Side-chain substitutions in a nanobody against an HPt domain-containing protein

The target is an HPt domain-containing protein from Pseudomonadota: MQLESQTDHIAILSLMLVGMLIKRLEEVGQLDDGTARHIHRLVGSVRTHATNAGLKDLNILFDNIDRSLGERQLVS

The starting nanobody, numbered sequentially like the target, is: QVQLQESGGGLVQAGGSLRLSCAVSGIDFSGYNMYWYRQAPGKQRELVALIRPNGKAGYADSAKGRFTISRDNTKNTVYLQMDNLKPEDTAVYYCNAFDFMSDYWGQGTQVTVSS

Computed backbone of the complex, before any changes:
Amino acid sequence: MQLESQTDHIAILSLMLVGMLIKRLEEVGQLDDGTARHIHRLVGSVRTHATNAGLKDLNILFDNIDRSLGERQLVS
Amino acid sequence: QVQLQESGGGLVQAGGSLRLSCAVSGIDFSGYNMYWYRQAPGKQRELVALIRPNGKAGYADSAKGRFTISRDNTKNTVYLQMDNLKPEDTAVYYCNAFDFMSDYWGQGTQVTVSS
Repeated sequence: MQLESQTDHIAILSLMLVGMLIKRLEEVGQLDDGTARHIHRLVGSVRTHATNAGLKDLNILFDNIDRSLGERQLVS
Repeated sequence: QVQLQESGGGLVQAGGSLRLSCAVSGIDFSGYNMYWYRQAPGKQRELVALIRPNGKAGYADSAKGRFTISRDNTKNTVYLQMDNLKPEDTAVYYCNAFDFMSDYWGQGTQVTVSS
């Protein structure tokens, strides 16, 4: 094992927890537009850093966060 | 085991109506968003409508005013009422449940709208 492997597991778990919370907030209608836009920008920055660090295995988690944020726009 | 089973597709003339159903088992249906997607030949799968646990709905622009998504939490079933159908609505329609960690899809039901 390398230290990178333990760090990867912590990063994966962290994104899973954040993503599940975002999803739940959307489902109960508690994620306002301003908060959603701020989260989207921060997540985009994290995705860029992860991509530059070669952490492509995280892309599905980033995609699922984007999907959760984007579906809000359809609900009126 | 989670299962999503669509039904209600078929052949219909333009201007007609269809009602799609999706029976869901193996998850706590009442706590999740439910979705209808569609995929026409040669095109990417696209979101048509979604419905929150409390019944509030969202629609893609192509569906607004013509389609109505609804749910019956006592029957674990989601519906898509499609009115004033057009040939461009021809596609395979998919029921979807997505809870961030898992992405469940039905097998799809064919809707064909003739002119």

All structures and binding effects below are model predictions, and experiments might show something different.

Q: What does p.Phe100Trp/p.Met101Gly do in the nanobody's CDR3?

A: It is strongly disfavored by the calculation. Originally, Phe100 nestles among target Met16, Gly19, Met20, Lys23, Leu61, Asn64 and Ile65, while Met101 covers both methionines. The variant has no reliable docked position. Tryptophan may crowd this largely hydrophobic site, and glycine leaves no side chain to cover it.

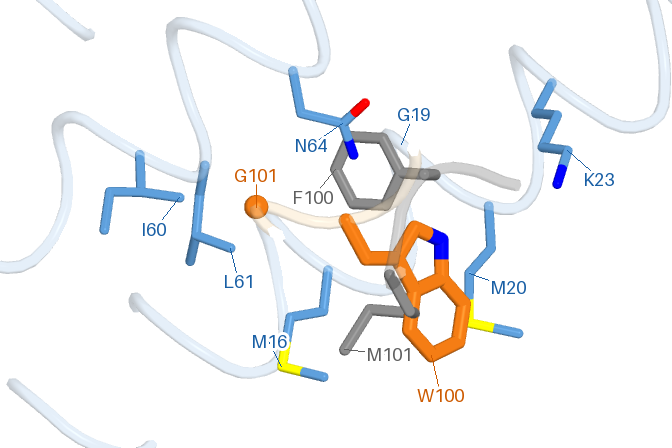
Close-up of p.Phe100Trp/p.Met101Gly near target Met16, Met20 and Leu61, with old side chains gray, new ones orange and target residues blue. Each close-up shows one of several predicted models, with close polar atoms joined by dashes; the description keeps to bonds found in a majority of the models.

Q: How does p.Pro53His/p.Phe100Ser fare?

A: By the score it is far inferior to the starting design. CDR2's Pro53 originally rests against target Glu27, but the variant cannot be placed with confidence. Small, polar serine probably leaves the Phe100 site unfilled, though histidine may contribute.

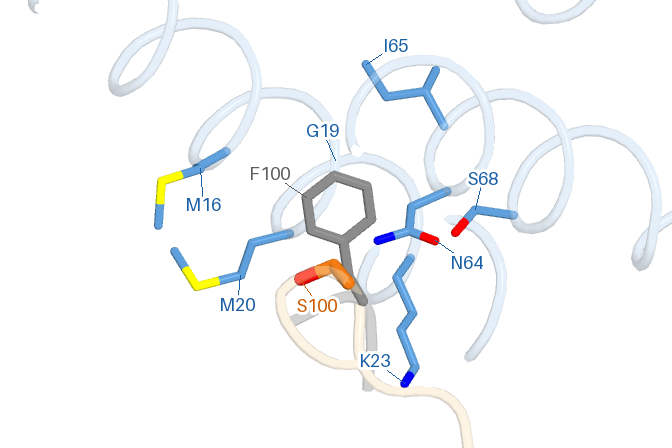
The p.Phe100Ser substitution beside target Met16, Met20 and Asn64.

Q: What follows from p.Met101Phe/p.Asp103Thr in CDR3?

A: The calculation heavily disfavors it. Phe101 keeps target Met16 but loses Met20, and neutral Thr103 only grazes target Arg67, formerly the aspartate's salt-bridge partner. CDR1's Asn33 also loses hydrogen bonds to target Glu26 and Glu27, so the cost may extend beyond CDR3.

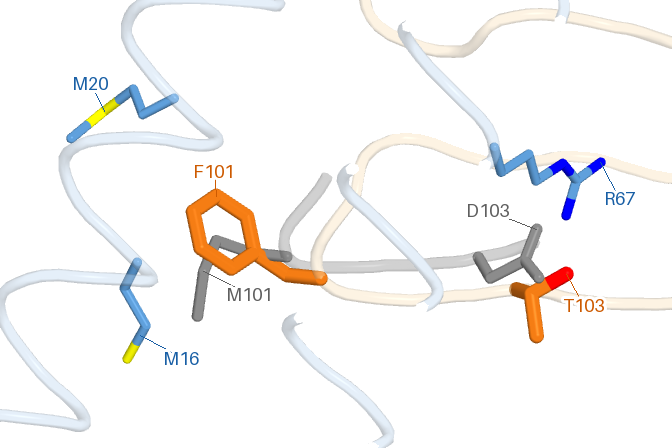
The p.Met101Phe/p.Asp103Thr pair with target Met16, Met20 and Arg67.

Q: What about p.Tyr35Ala/p.Phe100Leu?

A: This pair is much inferior by the score, and no dependable complex emerges. Alanine cannot supply the hydrogen bonds from CDR1's Tyr35 to target Lys23 and Glu71. Leucine keeps position 100 hydrophobic but lacks a flat ring, and either loss could matter.

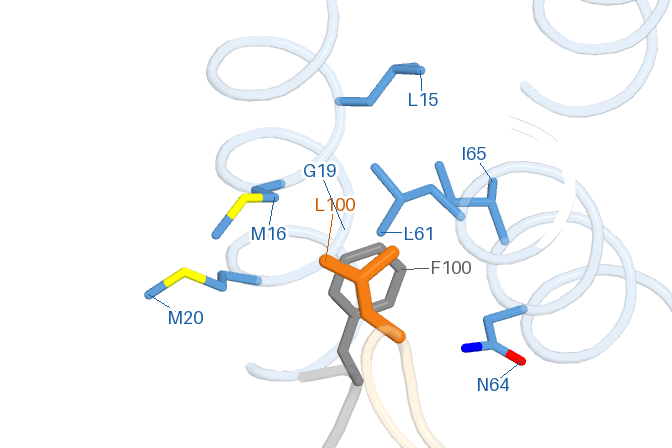
The p.Phe100Leu substitution among target Met16, Met20 and Leu61.

Q: How does the nanobody respond to p.Pro53Glu/p.Met101Phe?

A: The result is sharply disfavored by the calculation. Glu53 gains a salt bridge to target Lys23 but puts negative charge beside target Glu27, where proline was neutral. Phe101 still touches both target methionines. As in the earlier Phe101 variant, the nanobody's Asn33 loses its bonds to Glu26 and Glu27, so repulsion may be only part of the problem.

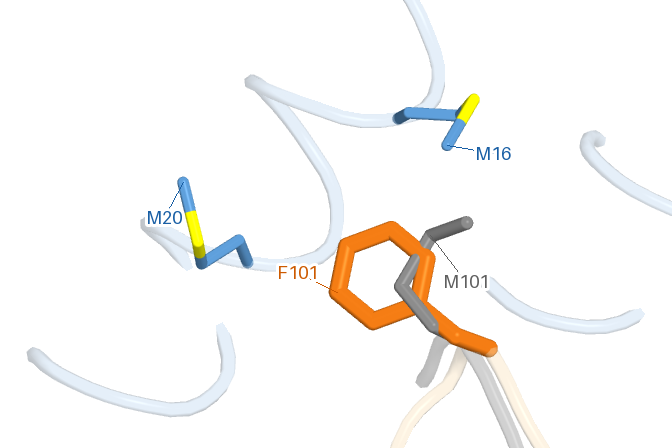
The p.Met101Phe substitution against target Met16 and Met20.

Q: What is the effect of p.Leu50Ile/p.Asp103Ser?

A: The score is essentially level, so the starting design remains the current lead. In CDR2, Ile50 retains target Glu71 and Val75 but lets go of Leu74. Ser103 replaces the salt bridge to target Arg67 with a hydrogen bond, suggesting that a neutral polar partner can serve here.

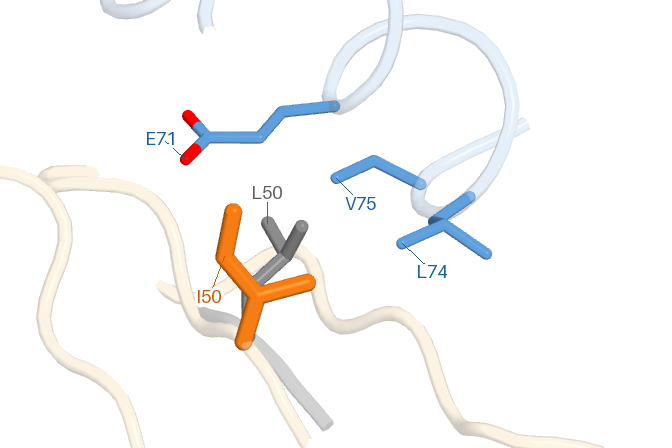
The p.Leu50Ile substitution near target Glu71, Leu74 and Val75.

Q: Where does p.Lys56Arg/p.Tyr59Ser in CDR2 leave the design?

A: It is inferior by the score. Lys56 lies against target Val75 and hydrogen-bonds to the Ser76 backbone, whereas arginine merely brushes Val75. Ser59 loses the backbone bond to target Leu74. These losses need not be the cause, and the two substitutions cannot be separated.

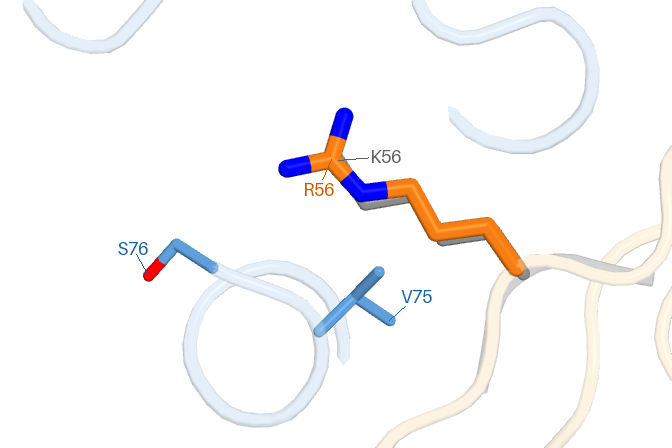
The p.Lys56Arg substitution beside target Val75 and Ser76.

Q: What comes of p.Tyr32Arg/p.Lys56Gln?

A: It is favored by the calculation, and both substitutions enter the current lead. CDR1's Arg32, like the tyrosine, hardly reaches target Glu27. Gln56 gives up the Ser76 bond and only skims target Val75, and the nanobody's Tyr59 loses its backbone bond, so those contacts appear dispensable.

The gain may lie in CDR3, where Asp99 adds a backbone hydrogen bond to target Asn64 and Met101 reaches target Ile60 and Leu61, although Phe100 sheds some packing. The substituted residues' own contacts do not explain it.

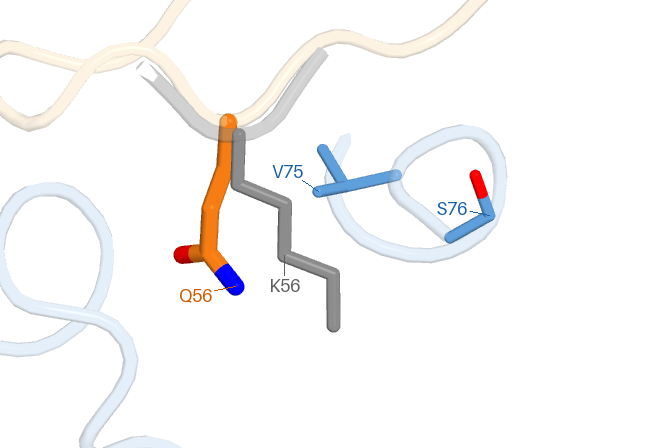
The p.Lys56Gln substitution beside target Val75 and Ser76.

Q: How does p.Tyr35His/p.Pro53Lys compare with the current lead?

A: It is far inferior by the score, despite His35 adding a hydrogen bond to target Glu71, which tyrosine now only leans on. Lys53 loses proline's close fit against target Glu27, and the nanobody's Asn33 loses its backbone bond there. Rigid proline may help hold this edge in shape.

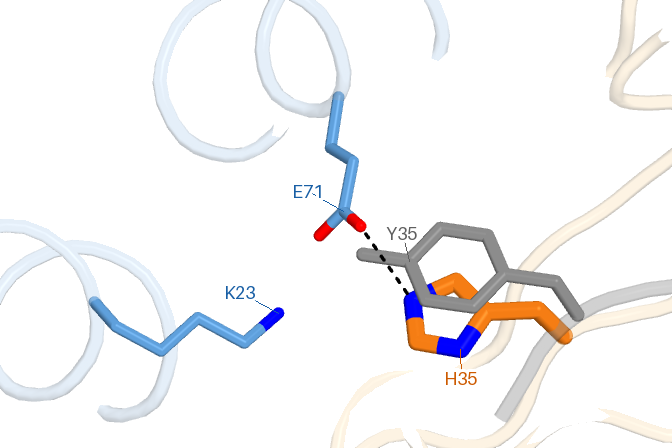
The p.Tyr35His substitution with target Lys23 and Glu71.

Q: What happens with p.Phe98Tyr/p.Phe100Tyr in CDR3?

A: The calculation favors the pair, and both tyrosines join the current lead. Tyr98 preserves the ring's contacts with target Lys23, Asn64 and Arg67, adding hydrogen bonds to Glu71 and the Ser68 backbone, plus one from its own backbone to Lys23. Tyr100 keeps phenylalanine's contacts. A ring tipped with a hydroxyl plausibly suits the polar surroundings of position 98, though neither substitution is tested alone.

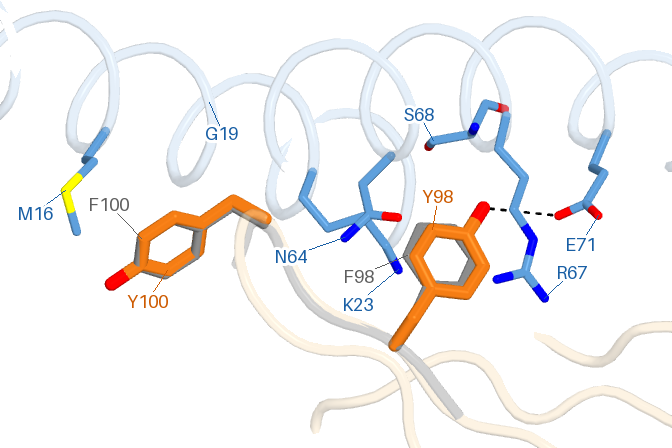
The p.Phe98Tyr/p.Phe100Tyr pair with target Met16, Lys23, Ser68 and Glu71.

Q: What does p.Tyr98Val/p.Asp99Ser do?

A: It is strongly disfavored by the calculation. Short Val98 retains only target Arg67 from tyrosine's network. Ser99 makes no lasting contact, where aspartate had a salt bridge to target Arg24 and a backbone bond to Asn64. Lost reach and lost charge probably both count.

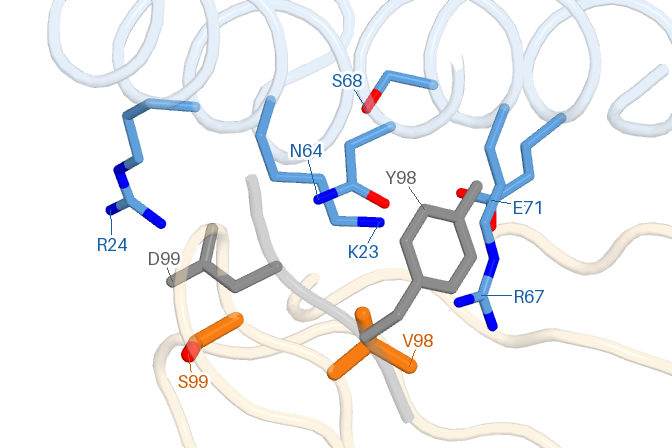
The p.Tyr98Val/p.Asp99Ser pair near target Arg24, Asn64 and Arg67.

Q: And p.Arg32Leu/p.Gly58Ser?

A: The score rates it greatly inferior, with no trustworthy binding arrangement. Leucine removes a positive charge close to target Arg24, which might seem helpful, while CDR2's Gly58 scarcely meets target Leu74 and Val75. These contacts leave the result unexplained.

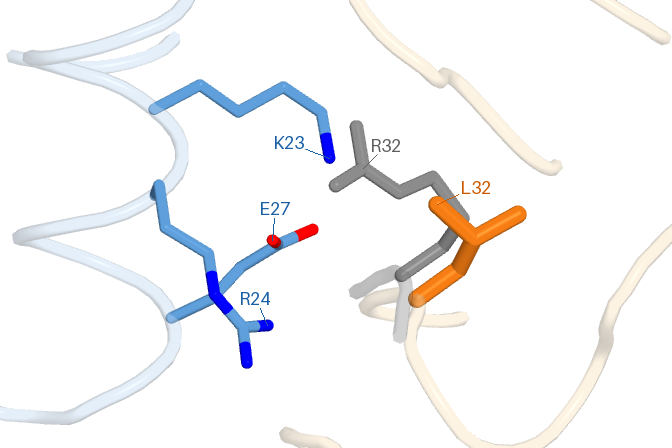
The p.Arg32Leu substitution near target Lys23, Arg24 and Glu27.

Q: How does p.Asp99Leu/p.Met101Phe perform?

A: The calculation disfavors it. Hydrophobic Leu99 forfeits the links to target Arg24 and Asn64. Phe101 keeps target Met16 but trades Ile60 and Leu61 for Met20, perhaps because a rigid ring follows this surface less well than flexible methionine.

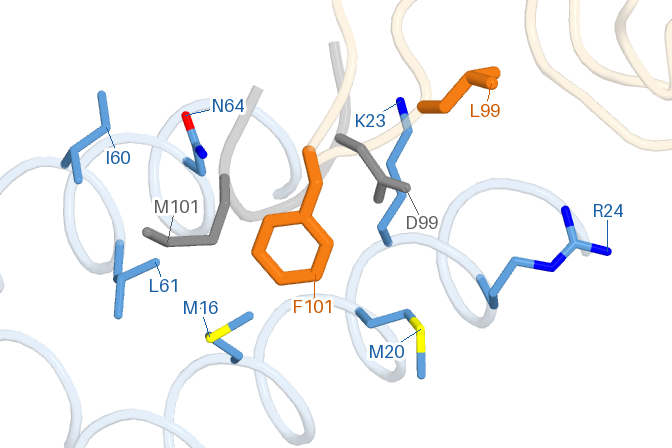
The p.Asp99Leu/p.Met101Phe pair with target Met16, Arg24 and Leu61.

Q: What results from p.Leu50Asn/p.Ala57Met in CDR2?

A: It is inferior by the score, and by a wide margin. Asn50 keeps target Leu74 but loses Val75, and the longer Met57 only grazes target Ser76. A polar amide probably suits this hydrophobic patch poorly. Framework Tyr37 also loses some of its hold on target Arg67 and its bond to Glu71.

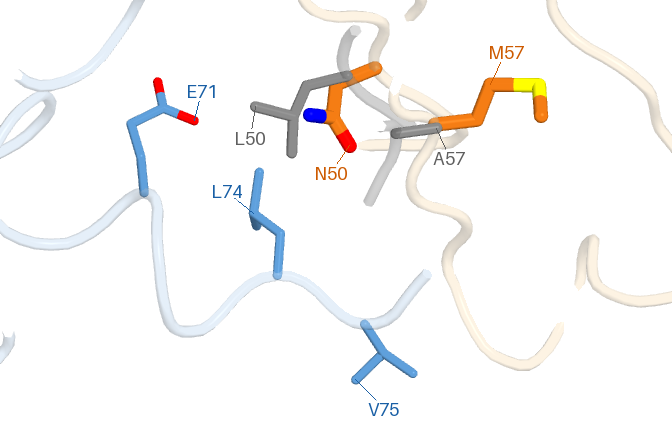
The p.Leu50Asn/p.Ala57Met pair near target Glu71, Leu74 and Val75.

Q: What is the outcome of p.Gly31Gln/p.Gly58Ser?

A: This step is disfavored by the calculation. CDR1's Gln31 stays as marginal to target Glu27 as glycine, while Ser58 settles against target Leu74. Framework Tyr37 and Leu47 lose contact with target Glu71, so adding side chains at these glycines may shift how the nanobody sits.

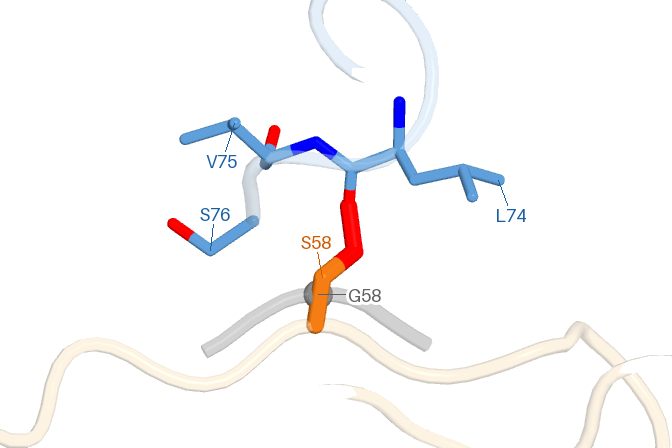
The p.Gly58Ser substitution beside target Leu74, Val75 and Ser76.

Q: How does p.Asn33Tyr/p.Met101Leu fare?

A: By the score it is much inferior, and its docking is uncertain. Compact Asn33 hydrogen-bonds to target Glu26 and, through a backbone bond, to Glu27, in a space that tyrosine may overfill. Branched leucine may also fail to match Met101's reach across target Met16, Ile60 and Leu61.

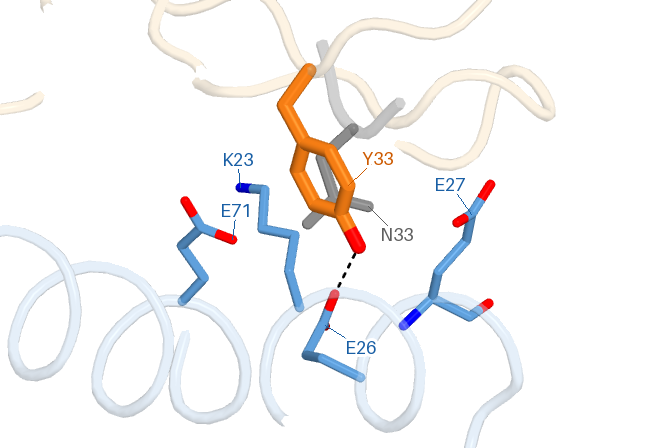
The p.Asn33Tyr substitution near target Lys23, Glu26 and Glu27.

Q: What follows from p.Tyr35Arg/p.Asn96Ser?

A: The calculation disfavors it heavily. Arg35 turns a packing contact with target Glu71 into a salt bridge but brings positive charge near target Arg67. Meanwhile, CDR3's shorter Ser96 loses asparagine's hydrogen bond to Arg67, and framework Tyr37 loses its own. Disruption around Arg67 likely outweighs the new ion pair.

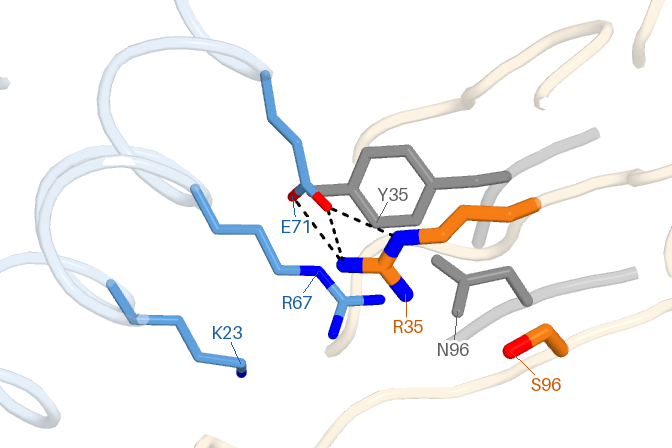
The p.Tyr35Arg/p.Asn96Ser pair with target Lys23, Arg67 and Glu71.

Q: What does p.Arg52Trp/p.Asp99Gln bring?

A: It is far inferior by the score and yields no convincing complex. CDR2's Arg52, though close to target Arg72, forms a salt bridge with Glu26, bonds to its backbone and lies against Val75. Neither tryptophan there nor glutamine opposite target Arg24 is charged, so lost ion pairs are a plausible cause.

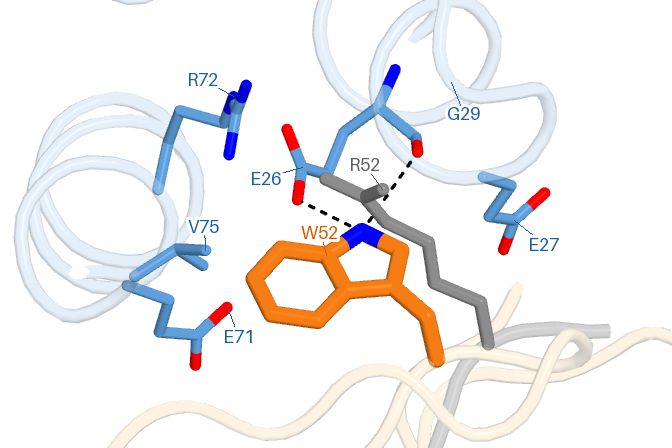
The p.Arg52Trp substitution among target Glu26, Arg72 and Val75.

The best design overall carries p.Tyr32Arg/p.Lys56Gln/p.Phe98Tyr/p.Phe100Tyr, is favored over the start by the calculation, and has a confidently predicted interface: QVQLQESGGGLVQAGGSLRLSCAVSGIDFSGRNMYWYRQAPGKQRELVALIRPNGQAGYADSAKGRFTISRDNTKNTVYLQMDNLKPEDTAVYYCNAYDYMSDYWGQGTQVTVSS

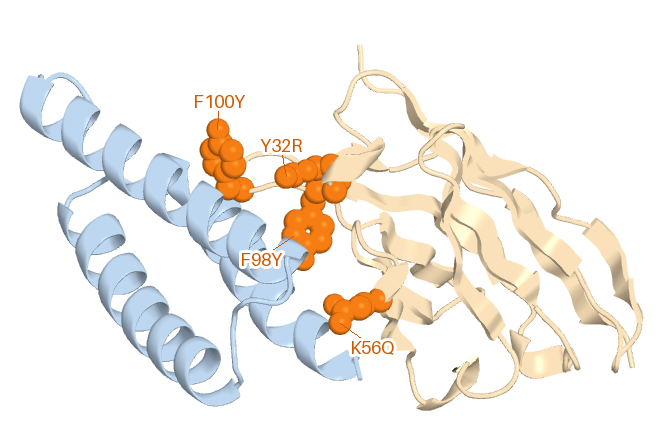
The whole final complex, with the target pale blue, the nanobody pale orange and side chains that differ from the start as orange spheres.

Because the substitutions come in pairs, lessons about single positions are inferences. In CDR3, the predictions favor phenylalanine or tyrosine at 100 over target Met16, Gly19, Met20 and Leu61, with flexible methionine beside it at 101. They favor tyrosine at 98, reaching target Ser68 and Glu71, and aspartate at 99, facing target Arg24.

Around target Arg67, the predictions favor hydrogen-bonding partners: nanobody Tyr37, Asn96 and aspartate, or possibly serine, at 103. Target Glu26 and Glu27 appear best served by nanobody Asn33, Arg52 and Pro53, target Glu71 by Tyr35, and target Leu74 and Val75 by an aliphatic side chain at 50. Arg32 and Gln56 are favored together for reasons that remain unclear.

The predictions argue against shrinking the rings at 98 and 100, replacing Met101 or Gly58, removing the charges at 52 and 99, and making position 50 polar. They also caution against new salt bridges that place a like charge beside target Glu27 or Arg67.